# Editing a nanobody against ribosomal protein bL25

The target is bL25, a protein of the large subunit of the bacterial ribosome.

Target sequence: MAHIKLEVKKREISGNQCRKLRRDGILPAVVYGKDQESLMIQLPTSMFYKTYKESGKTNVIDLTIDQKSTPVIIHSIDIDPVFNEARHIDFLAVDLKQKIQTQVPLVFVGEPIGVKEKGAVLVTNFEEIEVEALPDDIPSEIEINVESLEDIGDSITVESLPKNDLYEIVSDMASTIAVLVAQSTEEDFASDEGETLVDENGEEIVRDTEESGENTNPEGGKSTETGSKEKTE

Starting nanobody: QVQLQESGGGLVQAGGSLRLSCAASGTTFSLLNMGWYRQAPGKERELVAGINTGGSTRYADSVKSRFTISRDNAKNTVYLQMNSLKPEDTAVYYCAAWYRSRPFSPYWGQGTQVTVSS

This is the structural model for those sequences.
């Protein structure tokens, strides 16, 4: 498949001056990787969005710098999550004949039966998963359908992901990607575990600074060991 | 597939209030970033307010302090409370949603008309 082409320019402006570039519709970026020293570059923001719409995160892009073309993938994007705007791009130069390991986004599609009907909470332990493949074979994302998760304790593991001959998932097969857990009350999410507890009548029982028991529910995301102390309020 | 349904638009006098709602289905709502955009006749669609999965919000300068975005994950719904409405707020308002892992590829609702008369 023909690679998407993207022409960029070397960049001398760095640091705080990159804010001015962004206001002018110019997106700062860097390219690095195998046989490539880190090089500051820039490109029109509108061209990046157009390219990204066609390439996704993982498809190979032929990046042209000073009339020299280098195959790259997007390694990471610094995104303003509320305005959904790119702020900086890391490009990784690749060898098309050599397998690489890279992070591939997970997309959780659907709504679990347990969330819809039983008030469970879906906790995701990974937003990305590491795969190994030739650059042209890296999937842009892995969709994970969560609709079948019905009961608290139901989970999706790496082992349950669809197998594909073009890439190999390098994460531990027993790793849990997503799990349904019991919903804590809104008080549990907001309360200071040593500050406020309520009895059965709803009366606040924390009068002093005293330690109280807490249940930790893991928050989703990249940390499997993030012990949230926000069990109660 | 993510589906978004807006409601709450209509005709209102200047200085009045409206509350827009957007119900999402076909997805785990707590994983979506959400936003409200608007498009007045002859103008480009613009972001009005956004709210991420963690509840952080941002607003366009033109609506700051008058509009409030909020979300109710239990009801799979995002809201836009619009107070002190002005004729300049007249537009079609669109709900938008996107997965964090699919940046720049929002799902859109069909839009709801808001008309503010003097």
């Amino acid at each position: 498949m023909a690679h998407i082409k993207l022409e960029v320019k070397k960049r001398e402006i760095s640091g705080n001056q990159c804010r001015k570039l962004r206001r002018d519709g110019i997106l700062p970026a860097v390219v690095y990787g195998k046989d490539q020293e880190s090089l500051m570059i820039q490109l029109p923001t509108s061209m990046f969005y157009k390219t990204y719409k066609e390439s996704g995160k993982t498809n190979v892009i032929d990046l042209t710098i000073d009339q020299k073309s280098t195959p790259v993938i997007i390694h990471s994007i610094d995104i303003d999550p509320v305005f959904n705007e790119a702020r900086h791009i890391d490009f990784l130069a690749v060898d098309l004949k050599q397998k690489i390991q890279t992070q591939v986004p997970l997309v959780f599609v659907g709504e679990p039966i347990g969330v819809k009907e039983k008030g469970a909470v879906l906790v995701t332990n990974f937003e990305e998963i590491e795969v190994e493949a030739l650059p042209d074979d890296i999937p842009s994302e892995i969709e994970i359908n969560v609709e079948s998760l019905e009961d608290i304790g139901d989970s999706i593991t790496v082992e349950s992901l669809p197998k594909n001959d073009l890439y190999e998932i390098v994460s531990d097969m027993a790793s849990t990607i997503a799990v349904l857990v019991a919903q804590s009350t809104e008080e549990d999410f907001a309360s200071d575990e040593g500050e406020t507890l309520v009895d059965e009548n709803g009366e606040e029982i924390v009068r002093d600074t005293e330690e109280s028991g807490e249940n930790t529910n893991p928050e989703g995301g990249k940390s499997t060991e993030t012990g949230s102390k926000e069990k109660t309020e | 597939q993510v589906q978004l349904q807006e409601s709450g638009g209509g005709l209102v006098q200047a200085g009045g209030s409206l509350r827009l709602s957007c119900a999402a289905s076909g997805t785990t709502f707590s994983l979506l970033n959400m936003g409200w955009y608007r498009q007045a006749p002859g103008k480009e669609r613009e972001l009005v307010a956004g709210i991420n999965t963690g509840g952080s919000t941002r607003y366009a300068d033109s609506v700051k302090s008058r509009f409030t975005i909020s979300r109710d994950n239990a009801k799979n719904t995002v809201y836009l409370q619009m107070n002190s409405l002005k004729p300049e707020d007249t537009a079609v308002y669109y709900c938008a949603a996107w997965y964090r892992s699919r940046p720049f590829s929002p799902y859109w609702g069909q839009g709801t008309q808001v008309t503010v008369s003097s």

The target's site includes helix residues F48, Y49 and Y52, the stretch from I77 to A86, and strands and loops around P105 to P112, L122 to E128, and E141. Numbering is sequential along each chain, with no antibody scheme, and all edits are in the binder. Every structure and outcome here is computed rather than measured.

## G to D at position 54, R to I at position 102

How well does the nanobody bind after these edits?

Better than before, the prediction says, and this variant becomes the parent sequence. In CDR3, R102 forms salt bridges with target E141 and E143. I102 gives these up but keeps contact with target V107 and E141 and adds P105, suggesting that a compact nonpolar side chain suits this spot. Position 54 in CDR2 makes no lasting contact either way. This variant alone cannot separate the edits.

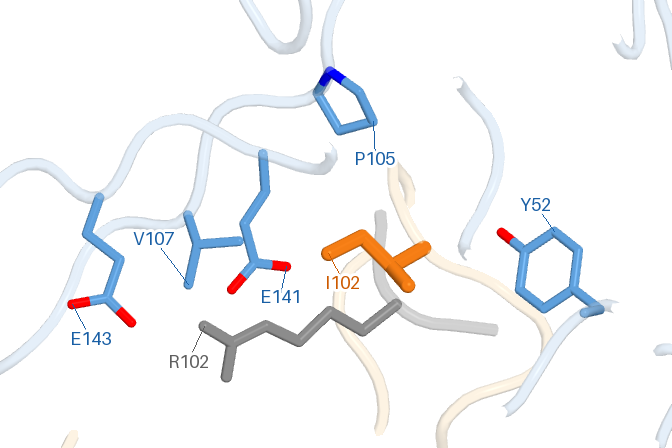
R to I at position 102, with the old side chain gray, the new one orange, and target residues including P105, V107 and E141 blue. These views use one predicted model apiece and draw its polar contacts as dashes; a bond that most other predictions lack is treated as absent in the text.

## R to F at position 58, P to Q at position 103

If the parent sequence acquires these edits, which way does binding move?

Sharply downward, most likely, with no reliable bound structure predicted. In the parent, R58 in CDR2 hydrogen-bonds to the backbone of target V82, which a phenylalanine side chain cannot do. P103 in CDR3 rests against target I79 and bonds through its backbone to N84, and glutamine may loosen that loop. Either edit could be responsible.

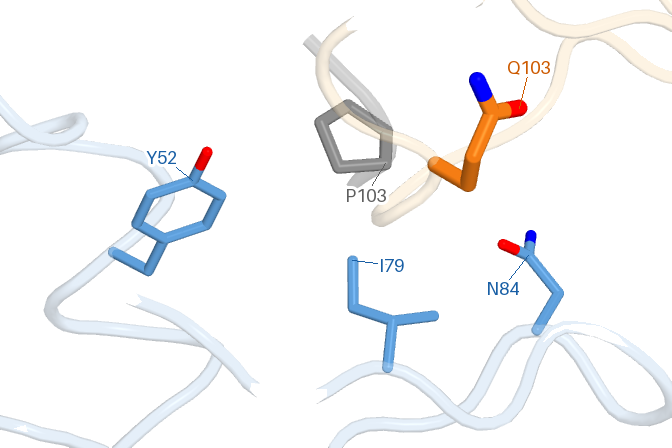
P to Q at position 103, with target Y52, I79 and N84.

## S to D at position 101, F to P at position 104

Is it fair to claim that this variant binds better than the parent sequence?

No, it is predicted to bind far worse and cannot be placed with confidence. In the parent's CDR3, S101 touches target P105 and E127 and bonds to the L106 backbone, while F104 nestles among target F48, Y49, Y52, I77 and I79. Aspartate may repel E127, and proline may leave that hydrophobic patch uncovered.

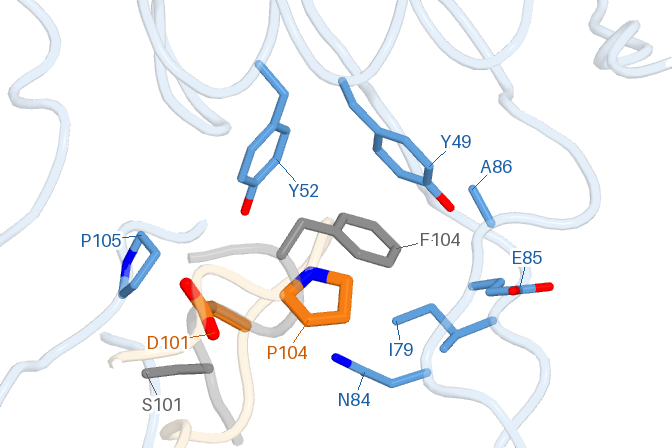
S to D at position 101 and F to P at position 104, laid onto the parent's pose, with target Y49, Y52, I79 and P105.

## T to I at position 28

I need a binder at least as good as the parent sequence. Does this variant qualify?

No, its predicted binding falls far short, and no convincing complex emerges. T28 in CDR1 lies against target L122 and hydrogen-bonds to the G110 backbone through both its main chain and its side chain. Isoleucine is similarly branched but bulkier and lacks the hydroxyl, which probably helps secure the loop.

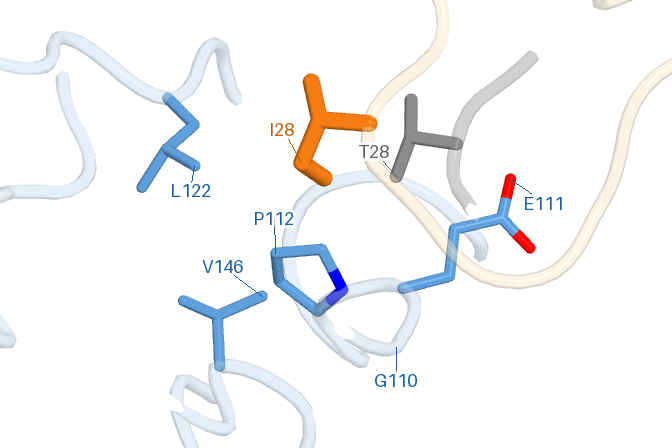
T to I at position 28, with target G110, P112 and L122.

## I to R at position 102

What does restoring arginine do to affinity?

It lowers predicted affinity greatly. R102 regains a salt bridge with target E141 but leaves P105, the nanobody shifts, and binder S101 loses touch with target P105 and E127. Since binder D54 stays, this isolates position 102: nonpolar fit appears to be worth more here than charge pairing.

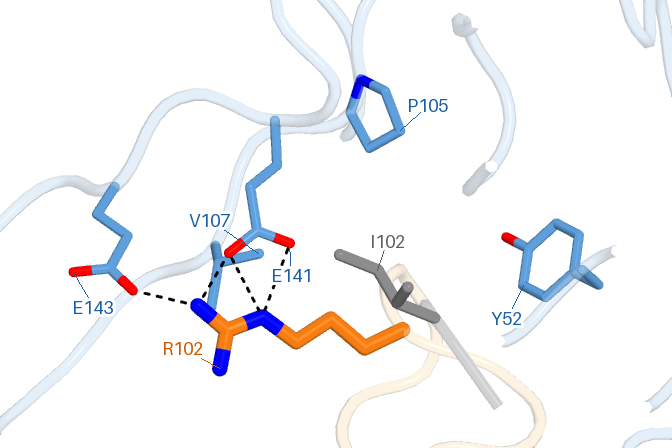
I to R at position 102, with target P105, V107, E141 and E143.

## R to K at position 100

With lysine here, how well does the nanobody bind?

Probably about as well as before. Both side chains reach from CDR3 to form a salt bridge with target E127, so either positive group seems to serve. The parent sequence keeps R100.

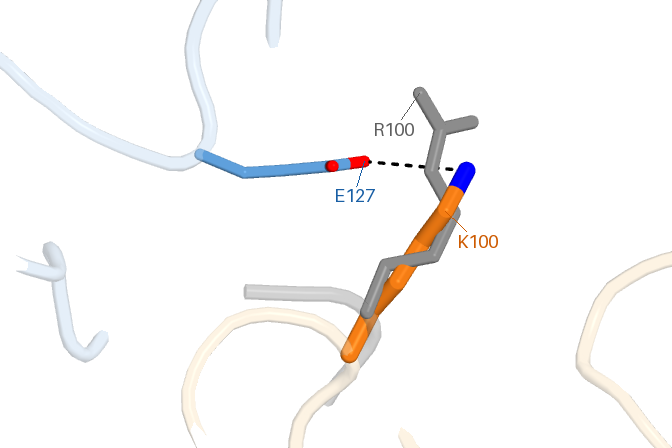
R to K at position 100, with target E127.

## Y to M at position 59, W to N at position 98

Suppose the parent sequence takes these edits. Where does binding go?

It is expected to stay level, and neither edit is kept. Position 59 in CDR2 has no stable contact before or after. In CDR3, W98 leans on target N84, which the smaller N98 only grazes. Binder P103 loses its hydrogen bond to N84 while S101 gains one to the target's E127 backbone, perhaps an even trade.

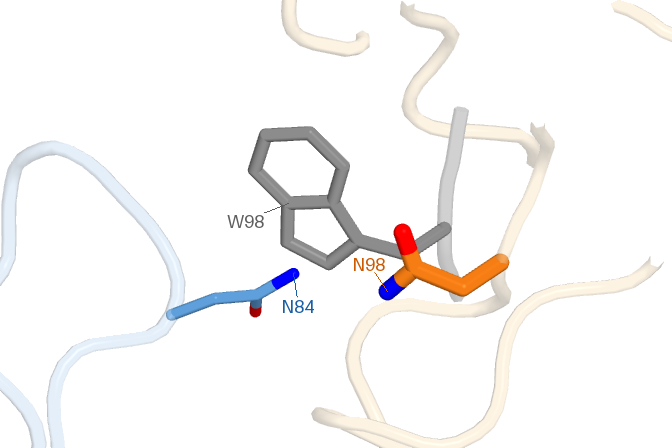
W to N at position 98, with target N84.

## S to T at position 30

Would you agree that this variant outdoes the parent sequence?

No, their modelled binding is about equal. S30 in CDR1 has no persistent contact, and threonine only brushes target L122, apparently too lightly for its extra methyl group to matter. S30 stays.

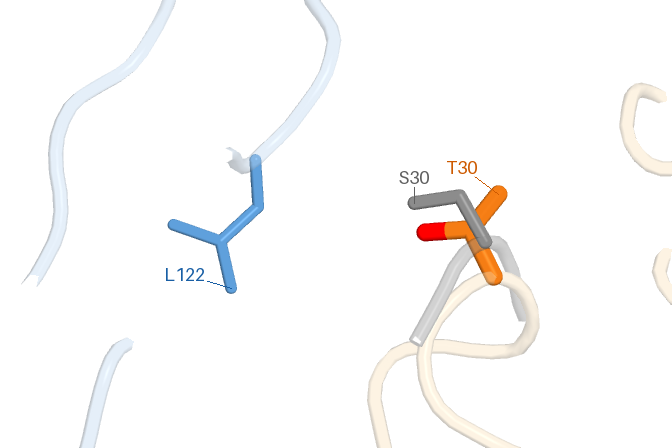
S to T at position 30, with target L122.

## L to D at position 31

If I need to at least match the parent sequence, does this variant clear the bar?

No, it is predicted to miss by a wide margin, with no dependable placement on the target. L31 in CDR1 sits against target F108 and T124. Aspartate likely sacrifices that nonpolar contact and brings a charge that is costly to bury.

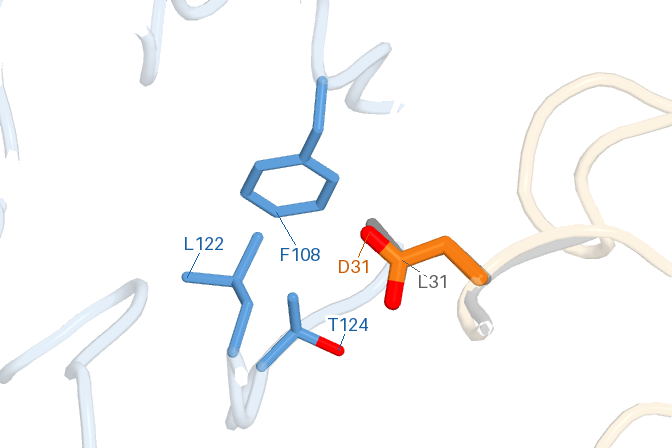
L to D at position 31, laid onto the parent's pose, with target F108, L122 and T124.

## W to H at position 98

How does this edit affect affinity for the target?

It raises computed affinity, and the variant becomes the parent sequence. Histidine keeps tryptophan's contact with target N84, while binder S101 gains a hydrogen bond to the target's E127 backbone and a contact with E128. The smaller polar ring may let CDR3 settle while still reaching N84, which asparagine hardly does.

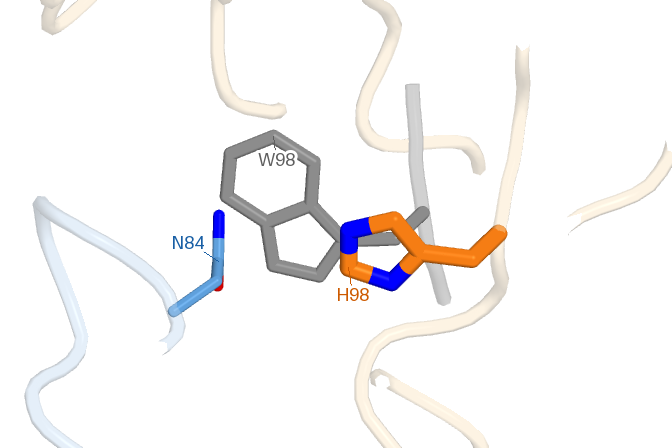
W to H at position 98, with target N84.

## S to A at position 56, Y to I at position 107

How well does the nanobody bind with this pair of edits?

Probably far less well. Position 56 in CDR2 only skims target V82 in either form, and binder position 107 in CDR3 has no steady partner on the target, so direct contacts do not explain the drop. Elsewhere, binder G26 loses its hydrogen bond to target G110, and binder T27 and Y99 lose theirs to target F108. An indirect change in loop shape is possible.

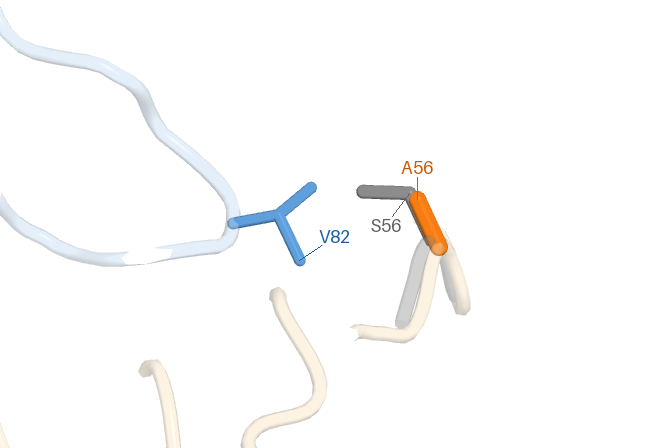
S to A at position 56, with the parent laid onto the variant's pose beside target V82.

## N to Y at position 52, F to N at position 104

Which direction would binding take if the parent sequence gained these edits?

Steeply downward, by prediction. Binder N52 in CDR2 hydrogen-bonds to target N84 and the backbone of P81 and V82, whereas tyrosine scarcely reaches N84. At position 104, asparagine retains only target Y52 from the phenylalanine's broad patch. The nanobody shifts, gaining contacts at target L106 and V107 but losing others at V82, E127 and E128. Both the lost polar bonds and the lost hydrophobic cover could contribute.

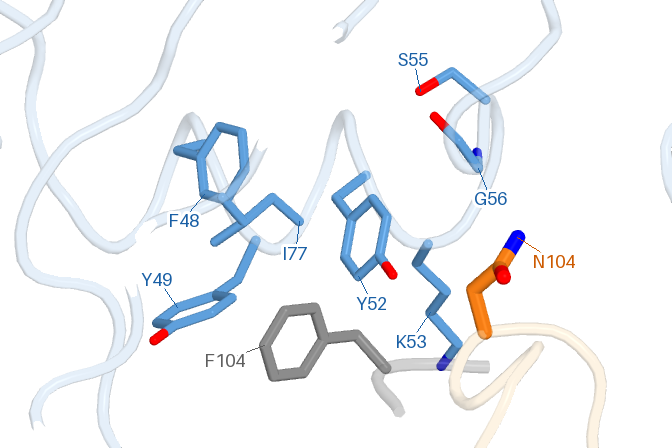
F to N at position 104, with target F48, Y49, Y52 and I77.

## H to F at position 98, Y to W at position 99

Someone calls this variant a better binder than the parent sequence. Do you agree?

No, the predictions are about equal, and neither edit is carried forward. F98 lacks histidine's contact with target N84. Next door, W99 stays against target V107 and trades tyrosine's hydrogen bond to the F108 backbone for packing against that residue. Binder T27 and R58 also lose hydrogen bonds, so the larger ring may be offsetting losses.

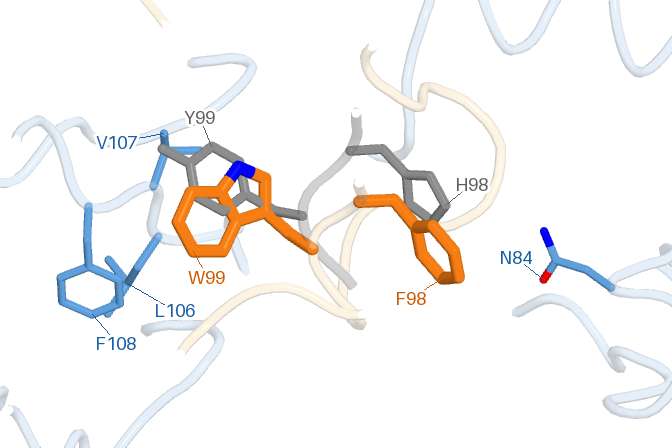
H to F at position 98 and Y to W at position 99, with target N84, V107 and F108.

## R to I at position 58, F to D at position 104

I want binding no weaker than the parent sequence's. Does this variant deliver?

No, it is expected to be far weaker, and its bound position is uncertain. Isoleucine cannot reproduce R58's hydrogen bond to the target's V82 backbone, and aspartate puts a charge where F104 meets the target's aromatic and isoleucine side chains. Either could hurt.

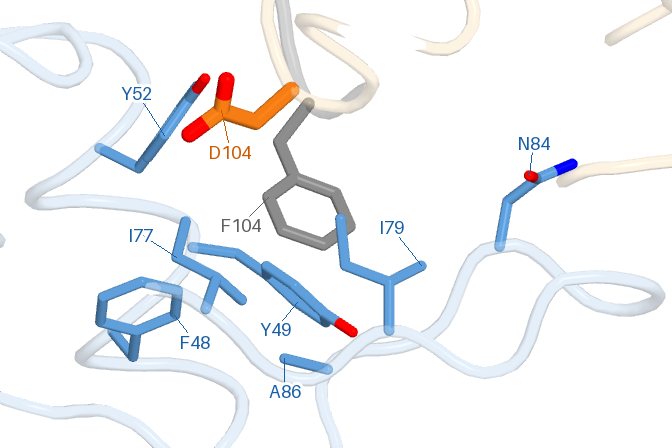
F to D at position 104, laid onto the parent's pose, with target F48, Y49, Y52, I77 and I79.

## What does bL25 want from a binder?

The best design overall carries G to D at position 54, W to H at position 98 and R to I at position 102. It is predicted to bind far better than the start, with moderate confidence in its interface.

Final sequence: QVQLQESGGGLVQAGGSLRLSCAASGTTFSLLNMGWYRQAPGKERELVAGINTDGSTRYADSVKSRFTISRDNAKNTVYLQMNSLKPEDTAVYYCAAHYRSIPFSPYWGQGTQVTVSS

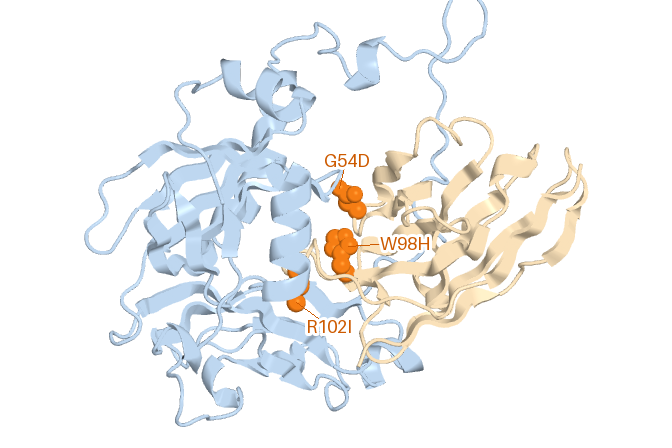
The whole final complex, with the target pale blue, the binder pale orange, and side chains that differ from the start as orange spheres.

In the binder's CDR1, the predictions favor hydrogen-bonding threonine at position 28, by target G110, and nonpolar leucine at 31, by target F108. In CDR3 they favor histidine at 98, by target N84, and isoleucine at 102, by target P105. Either arginine or lysine at 100 pairs with target E127. Binder D54 shows no benefit of its own.

The predictions also favor keeping the binder's aromatic F104 in the hydrophobic patch, P103 and small S101 nearby, polar N52 and R58 along the target's V82 loop, and S56 and Y107. These are edited only in pairs, so their individual importance is inferred. The clearest things to avoid are isoleucine at 28, aspartate at 31, and arginine at 102, despite the salt bridge it offers.